Side-chain substitutions in a minibinder against XkdF

The starting design was a 92-residue minibinder, modelled with one face of its beta sheet resting against the phage-like element PBSX protein XkdF, from an uncultured Caudovirales phage. All structures and binding effects described here were computed, not measured.

Target sequence: MATRSRIGVELEGGKVISVYCHHDGYISGVGTDLMEKFPNGTDSSEVEEYIKEGDRSSVDLSYKEWRDERCPPKRRETVSLFFDGDIEEYGYLYTAEGEWLVKKSGSQVERDPVPLAYVLSGTVNI

Starting binder: GREQFEAVYYFDATDPDTGEELEIRVDVDVIVDKNDDYTVFVNVYATDANRNYEISEDEDALGTDVEPVTRDADGTFTVIINGEEVELVFRQ

Structure prediction before any mutation:
Amino acid sequence: MATRSRIGVELEGGKVISVYCHHDGYISGVGTDLMEKFPNGTDSSEVEEYIKEGDRSSVDLSYKEWRDERCPPKRRETVSLFFDGDIEEYGYLYTAEGEWLVKKSGSQVERDPVPLAYVLSGTVNI
Amino acid sequence: GREQFEAVYYFDATDPDTGEELEIRVDVDVIVDKNDDYTVFVNVYATDANRNYEISEDEDALGTDVEPVTRDADGTFTVIINGEEVELVFRQ
């Protein structure tokens, strides 16, 4: 069973656009790859262009490249609706402030999204 | 956790200002939470000249009409888009 994720970017005005990512959604997969590709501090327009390419098989392989299939991004009205309004196991969000947040679905305790850098460093476990 | 049902609906439209022929895509998502409450999301897209879908800021763009989603007795969802009844498909 693949570990699924959604990858989103916060737009001006607080809306989020996001895409599905089919493989390797766990922290050491998608989480590591996103931080490498778009380190914190990256201009959010770069992440926005990436999200506009559509759904993905993995961080570096779009559905278009993989299956010649285009699945455009979804828009959610708020950050909360992005993290809590979908079914994938992990949500990754590039904020308007230029940092990645992550939230894992299925926690028994409702938790706010946390900085991905803290999870990657082992400062926070999710 | 949560469950997702979705419908994807396509129709052709003509831009009334330019005469350009466009393909419109309508995505209707229903997310059912653990309490059996659900939230409906609608996203409307139009193609550009390169066949890339551009997300519309207006759900009524280019003649799109999505009526409120109805939950059927068997727990599935139906929506009427441009007068056509569409059953949402459960996504695993």

The binder lay across two stretches of the target. Its Asp29, Asn43, Tyr45, Tyr53 and Ile55 followed the largely basic segment from target Pro72 to Arg76, while its Arg2, Gln4, Ile31 and Phe41 met the region from target Leu81 to Ile87. Each variant was compared with the parent sequence, meaning the best design up to that point.

The first variant was D29E+N43Y. Binder Asp29 had formed salt bridges with target Lys74 and Arg76, and Asn43 had hydrogen-bonded to the backbone of target Arg75. Taken together, the substitutions were predicted to bind far less tightly than the parent sequence. No reliable pose emerged. Longer side chains may have fitted poorly here, though neither could be blamed individually.

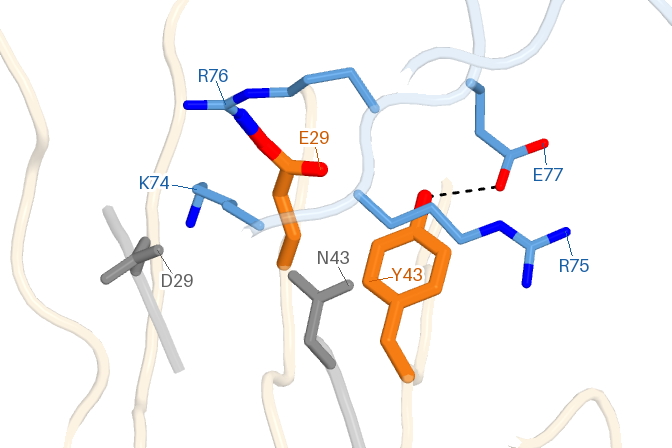
D29E+N43Y near target Lys74, Arg75 and Arg76, with old side chains in gray, new ones in orange and target residues in blue. Each close-up shows one of several predicted models, with close polar atoms joined by dashes; the text counts only contacts that most of the models share.

Next, Y53F removed the hydroxyl from a ring that rested on target Pro72. The predicted outcome was essentially no change in binding. Phenylalanine stayed against the proline, suggesting that the ring was enough for this contact.

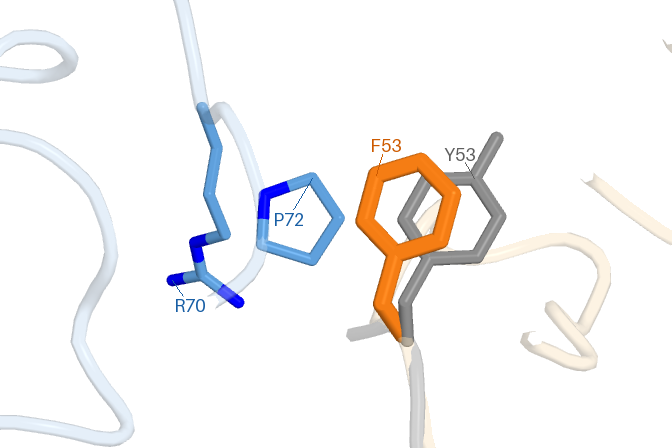
Y53F beside target Arg70 and Pro72.

D29E+I31Y lengthened the acid that paired with target Lys74 and Arg76 and replaced an isoleucine lying against target Gly85. With both in place, the modelled binder appeared to fall far short of the parent sequence, and its position became uncertain. D29E had now featured in two poor pairs, but its own effect remained unknown.

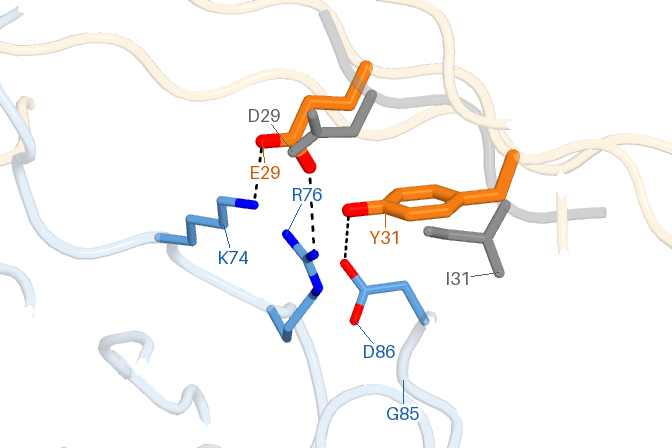
D29E+I31Y with target Lys74, Arg76, Gly85 and Asp86.

Q4F put an aromatic ring where glutamine had leaned on target Ile87. Carrying it, the binder formed a weaker predicted interaction than the parent sequence. The phenylalanine left Ile87 and only grazed target Lys74, so the rigid ring probably could not settle where the flexible glutamine had.

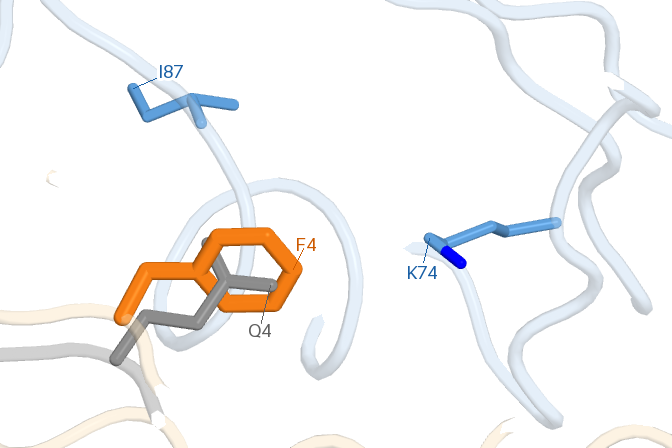
Q4F with target Lys74 and Ile87.

R2P+I55L changed both ends of the interface. Binder Arg2 had hydrogen-bonded to the backbone of target Asp84 and Asp86, while Ile55 lay against target Arg75. As a result of the pair, computed affinity decreased. Leucine kept the Arg75 contact, whereas proline touched target Ile87 and made neither hydrogen bond. Losing those bonds was a plausible cause, although the substitutions were not separated.

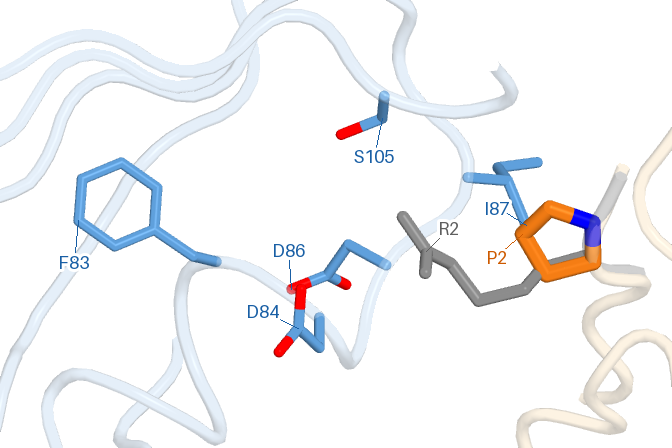
R2P near target Asp84, Asp86 and Ile87.

Consider Y45E, which replaced a tyrosine that covered target Pro72 and Pro73 and hydrogen-bonded to the latter's backbone. It worsened predicted binding sharply, leaving no dependable pose. Aromatic rings stack well on prolines, and a charged glutamate was probably a poor substitute on that surface.

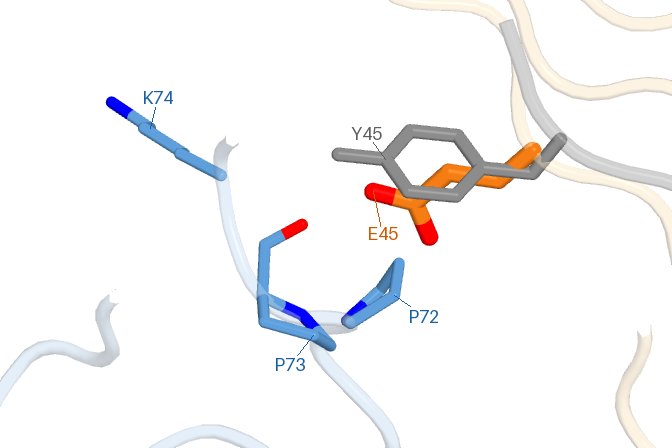
Y45E laid onto the earlier design's pose, with target Pro72, Pro73 and Lys74.

I55Y enlarged the binder residue lying against target Arg75. Taken alone, it was predicted to bind about as tightly as the parent sequence, and it was not kept. Tyrosine retained that contact, reached target Ile17 and Pro73, and hydrogen-bonded to the Pro73 backbone. Binder Asn43 meanwhile lost its packing against Arg75, which may have offset the gains.

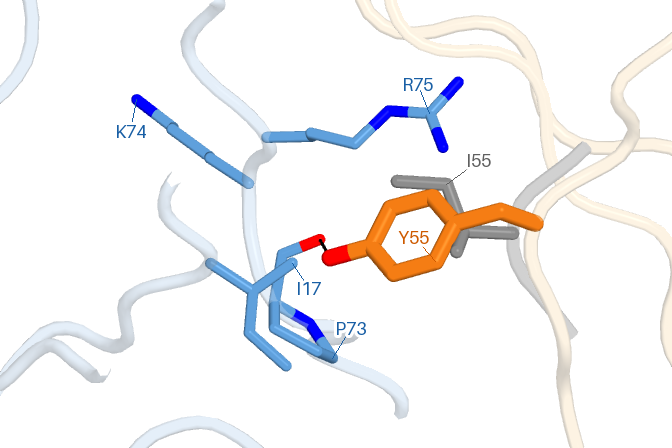
I55Y among target Ile17, Pro73 and Arg75.

F41V shrank a side chain that had nestled against target Arg76, Leu81 and Gly85. The outcome was a steep decline in computed binding, and the binder could not be placed with confidence. Valine was probably too short to span the patch that the ring had covered.

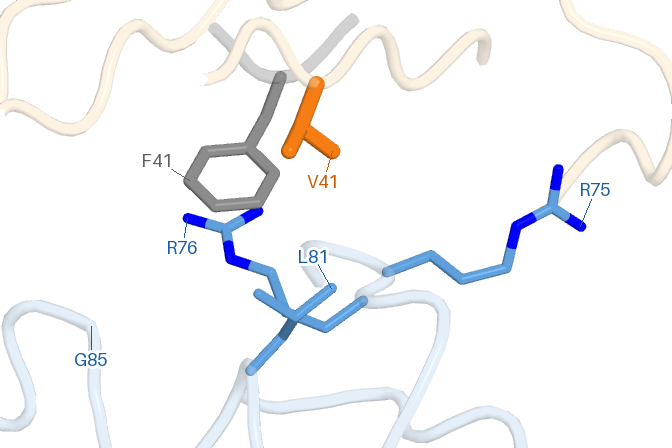
F41V facing target Arg76, Leu81 and Gly85.

R2Q exchanged the arginine that held the backbone of target Asp84 and Asp86 for a shorter, neutral residue. With it in place, the binder was predicted to underperform the parent sequence by a wide margin. Glutamine kept only the bond to Asp84, and binder Asp29 and Ile55 lost contacts with target Arg76 and Arg75, respectively. Arginine's reach and positive charge likely suited this acidic region.

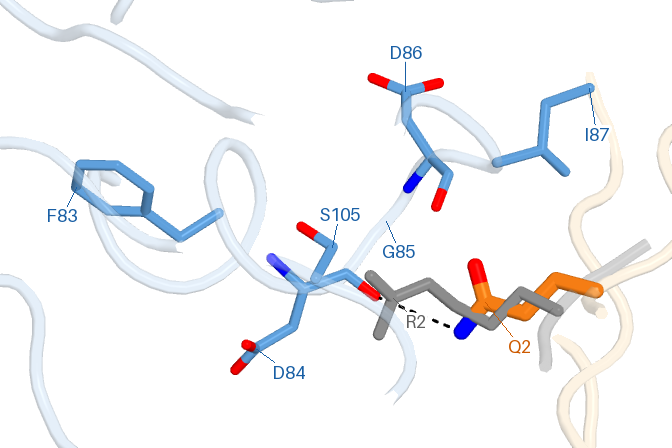
R2Q near target Asp84, Gly85 and Asp86.

E6G removed a glutamate in the binder's first strand that had no steady contact with the target. Carrying it, the binder formed a weaker modelled interaction. Glycine made no steady contact either, so direct contacts did not explain the drop. Its flexibility may have loosened the strand, or the loss of negative charge near target Lys74 may have mattered.

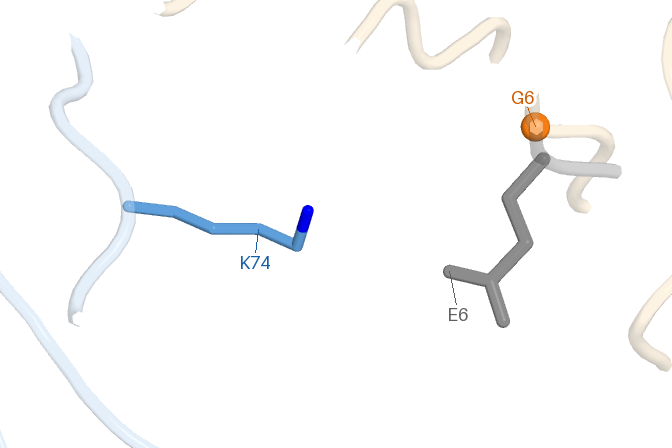
E6G with target Lys74.

In N43Q+E57Y, the original asparagine had bonded to the backbone of target Arg75, while the glutamate only brushed target Lys15 and Arg75. As a result of these substitutions, predicted affinity fell steeply, with no trustworthy pose. A longer side chain at position 43 may have spoiled the hydrogen bond, but removing an acid near two basic residues could also have hurt.

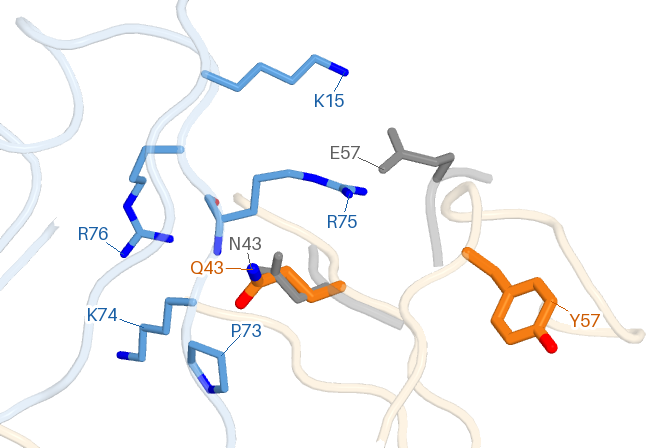
N43Q+E57Y laid onto the earlier design's pose, with target Lys15, Lys74 and Arg75.

Consider I31Y by itself, again replacing the isoleucine against target Gly85. It greatly worsened predicted binding. Tyrosine hydrogen-bonded to target Arg76 and touched Ile87, but the Gly85 contact disappeared. Binder Asp29 also lost its salt bridge to Arg76, and binder Arg2 its bond to target Asp86. The larger ring seemed to gain contacts at its neighbors' expense.

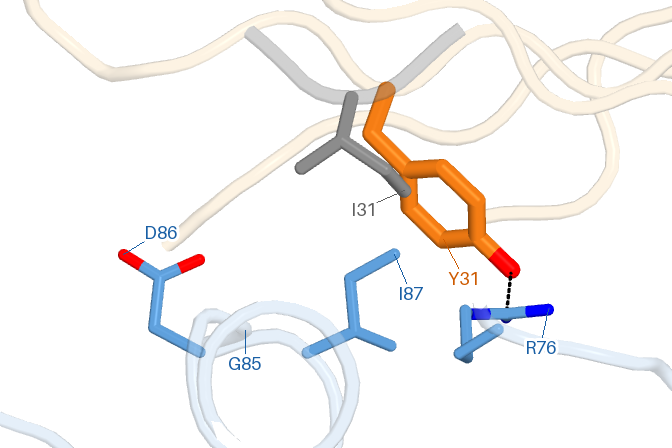
I31Y among target Arg76, Gly85, Asp86 and Ile87.

F41W enlarged the ring that sat against target Arg76, Leu81 and Gly85. On its own, this variant was expected to bind far less tightly than the parent sequence. No convincing pose was found. Together with the valine result, this suggested a site closely matched to phenylalanine in size and shape.

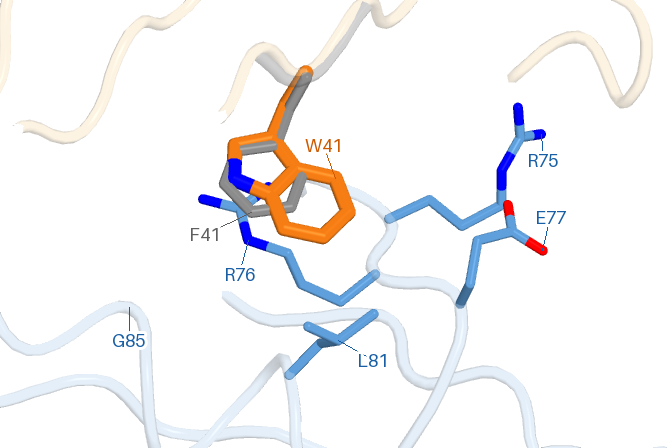
F41W facing target Arg76, Leu81 and Gly85.

Y10K+T14V changed two residues in the binder's first strand, neither in steady contact with the target. The computed outcome was about the same binding as before. The new side chains also found no lasting partner, which probably explained the lack of effect, and the pair was not carried forward.

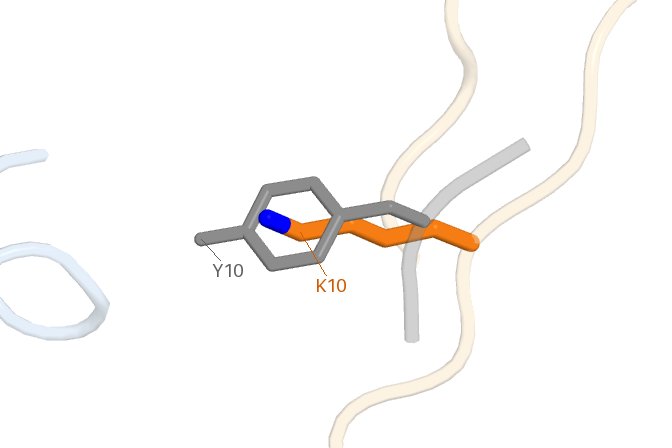
Y10K, with no target residue close enough to be drawn.

F41E put an acid in place of the ring touching target Arg76, Leu81 and Gly85. With it, the modelled binder appeared far weaker than the parent sequence and had no well-defined pose. Any attraction to the arginine apparently could not replace the fit of a flat, nonpolar ring.

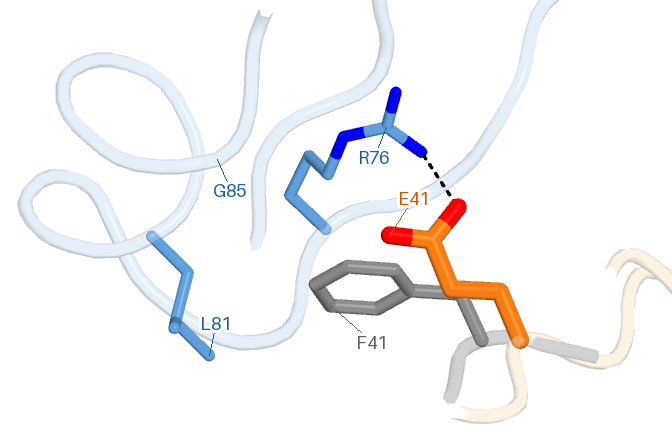
F41E with target Arg76, Leu81 and Gly85.

Q4L+Y10K replaced the glutamine against target Ile87 and a tyrosine with no steady partner. Carrying both, the binder formed a stronger predicted interaction, and this variant became the parent sequence. Leu4 lay against Ile87, Lys10 formed a salt bridge with target Glu69, and binder Ile31 gained contact with target Asp86. Leucine plausibly offered nonpolar packing in a shape that fitted better than phenylalanine. The earlier neutral pair containing Y10K hinted that Q4L mattered more, but neither was tested alone.

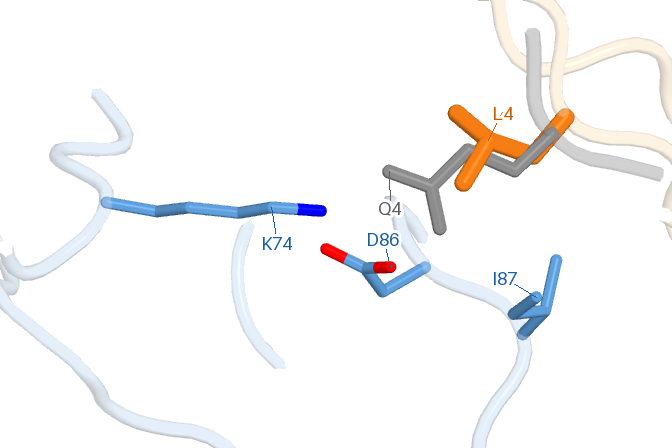
Q4L beside target Lys74, Asp86 and Ile87.

R2P+L4Q reversed the new leucine against target Ile87 and removed binder Arg2, which now had a salt bridge to target Asp84 as well as its backbone bonds. As a result, computed affinity dropped sharply. Both new residues touched Ile87, but the arginine's interactions were gone, as was the bridge from binder Lys10 to target Glu69. Either substitution could have contributed.

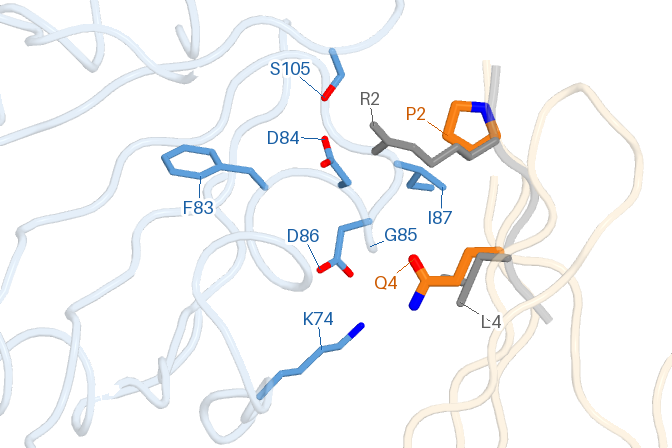
R2P+L4Q near target Asp84, Asp86 and Ile87.

Consider S56L, at a binder loop position whose backbone hydrogen-bonded to target Arg75. It improved predicted binding and joined the parent sequence. Leucine kept that bond, and the backbone of neighboring Glu57 added another to Arg75, although binder Lys10 lost its salt bridge. The leucine side chain made no evident contact, so it may have acted by changing the loop's preferred shape.

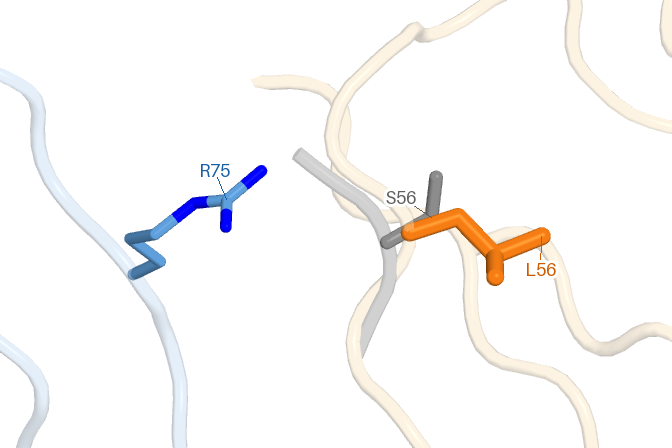
S56L beside target Arg75.

I55W placed tryptophan where isoleucine had rested on target Arg75. Taken alone, this substitution was predicted to tighten binding beyond that of the parent sequence, and it was kept. The ring spanned target Ile17, Pro73 and Arg75, although binder Leu56 and Glu57 lost their backbone bonds to Arg75 and binder Arg2 lost its bond to the backbone of target Asp84. Tyrosine had reached the same residues without benefit, so tryptophan's broader surface, or the changed parent sequence, may have made the difference.

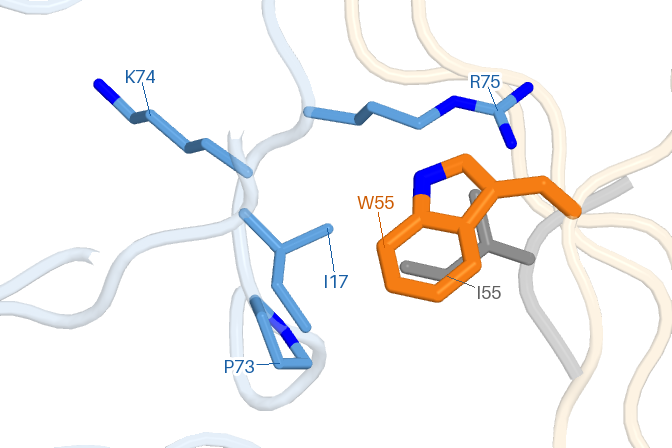
I55W among target Ile17, Pro73 and Arg75.

The best design overall carried Q4L+Y10K+I55W+S56L. It had a confidently modelled interface and was predicted to bind far better than the starting design.

Final binder: GRELFEAVYKFDATDPDTGEELEIRVDVDVIVDKNDDYTVFVNVYATDANRNYEWLEDEDALGTDVEPVTRDADGTFTVIINGEEVELVFRQ

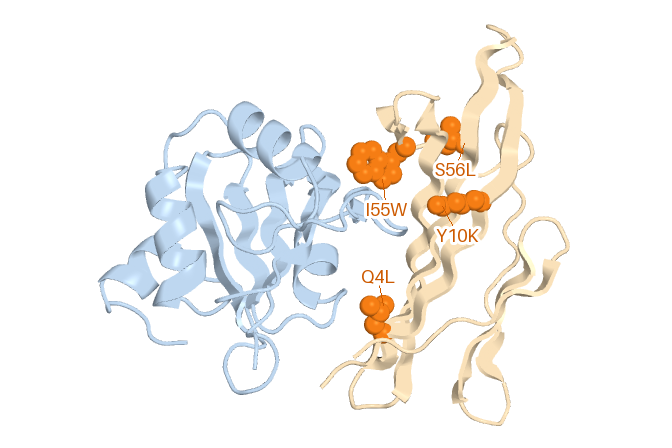
The final complex, with the target in pale blue, the binder in pale orange and the side chains changed by Q4L+Y10K+I55W+S56L as orange spheres.

Against this target, the predictions favored preserving the center of the binder's sheet. That meant phenylalanine at position 41 against target Arg76, Leu81 and Gly85, a compact isoleucine at 31 against Gly85, and tyrosine at 45 beside target Pro72 and Pro73. Binder Asp29 and Asn43 supplied salt bridges and a hydrogen bond along target Lys74 to Arg76, and seemed worth keeping, though they were only changed in pairs. Either tyrosine or phenylalanine served at position 53.

Around that center, the predictions favored arginine at binder position 2 for the target's acidic patch, leucine at 4 against target Ile87 (introduced alongside lysine at 10), tryptophan at 55 across target Ile17, Pro73 and Arg75, and leucine at 56. They argued against resizing binder Phe41, putting acids at 41 or 45, adding aromatic rings at 4 or 31, placing glycine at 6, and giving up Arg2.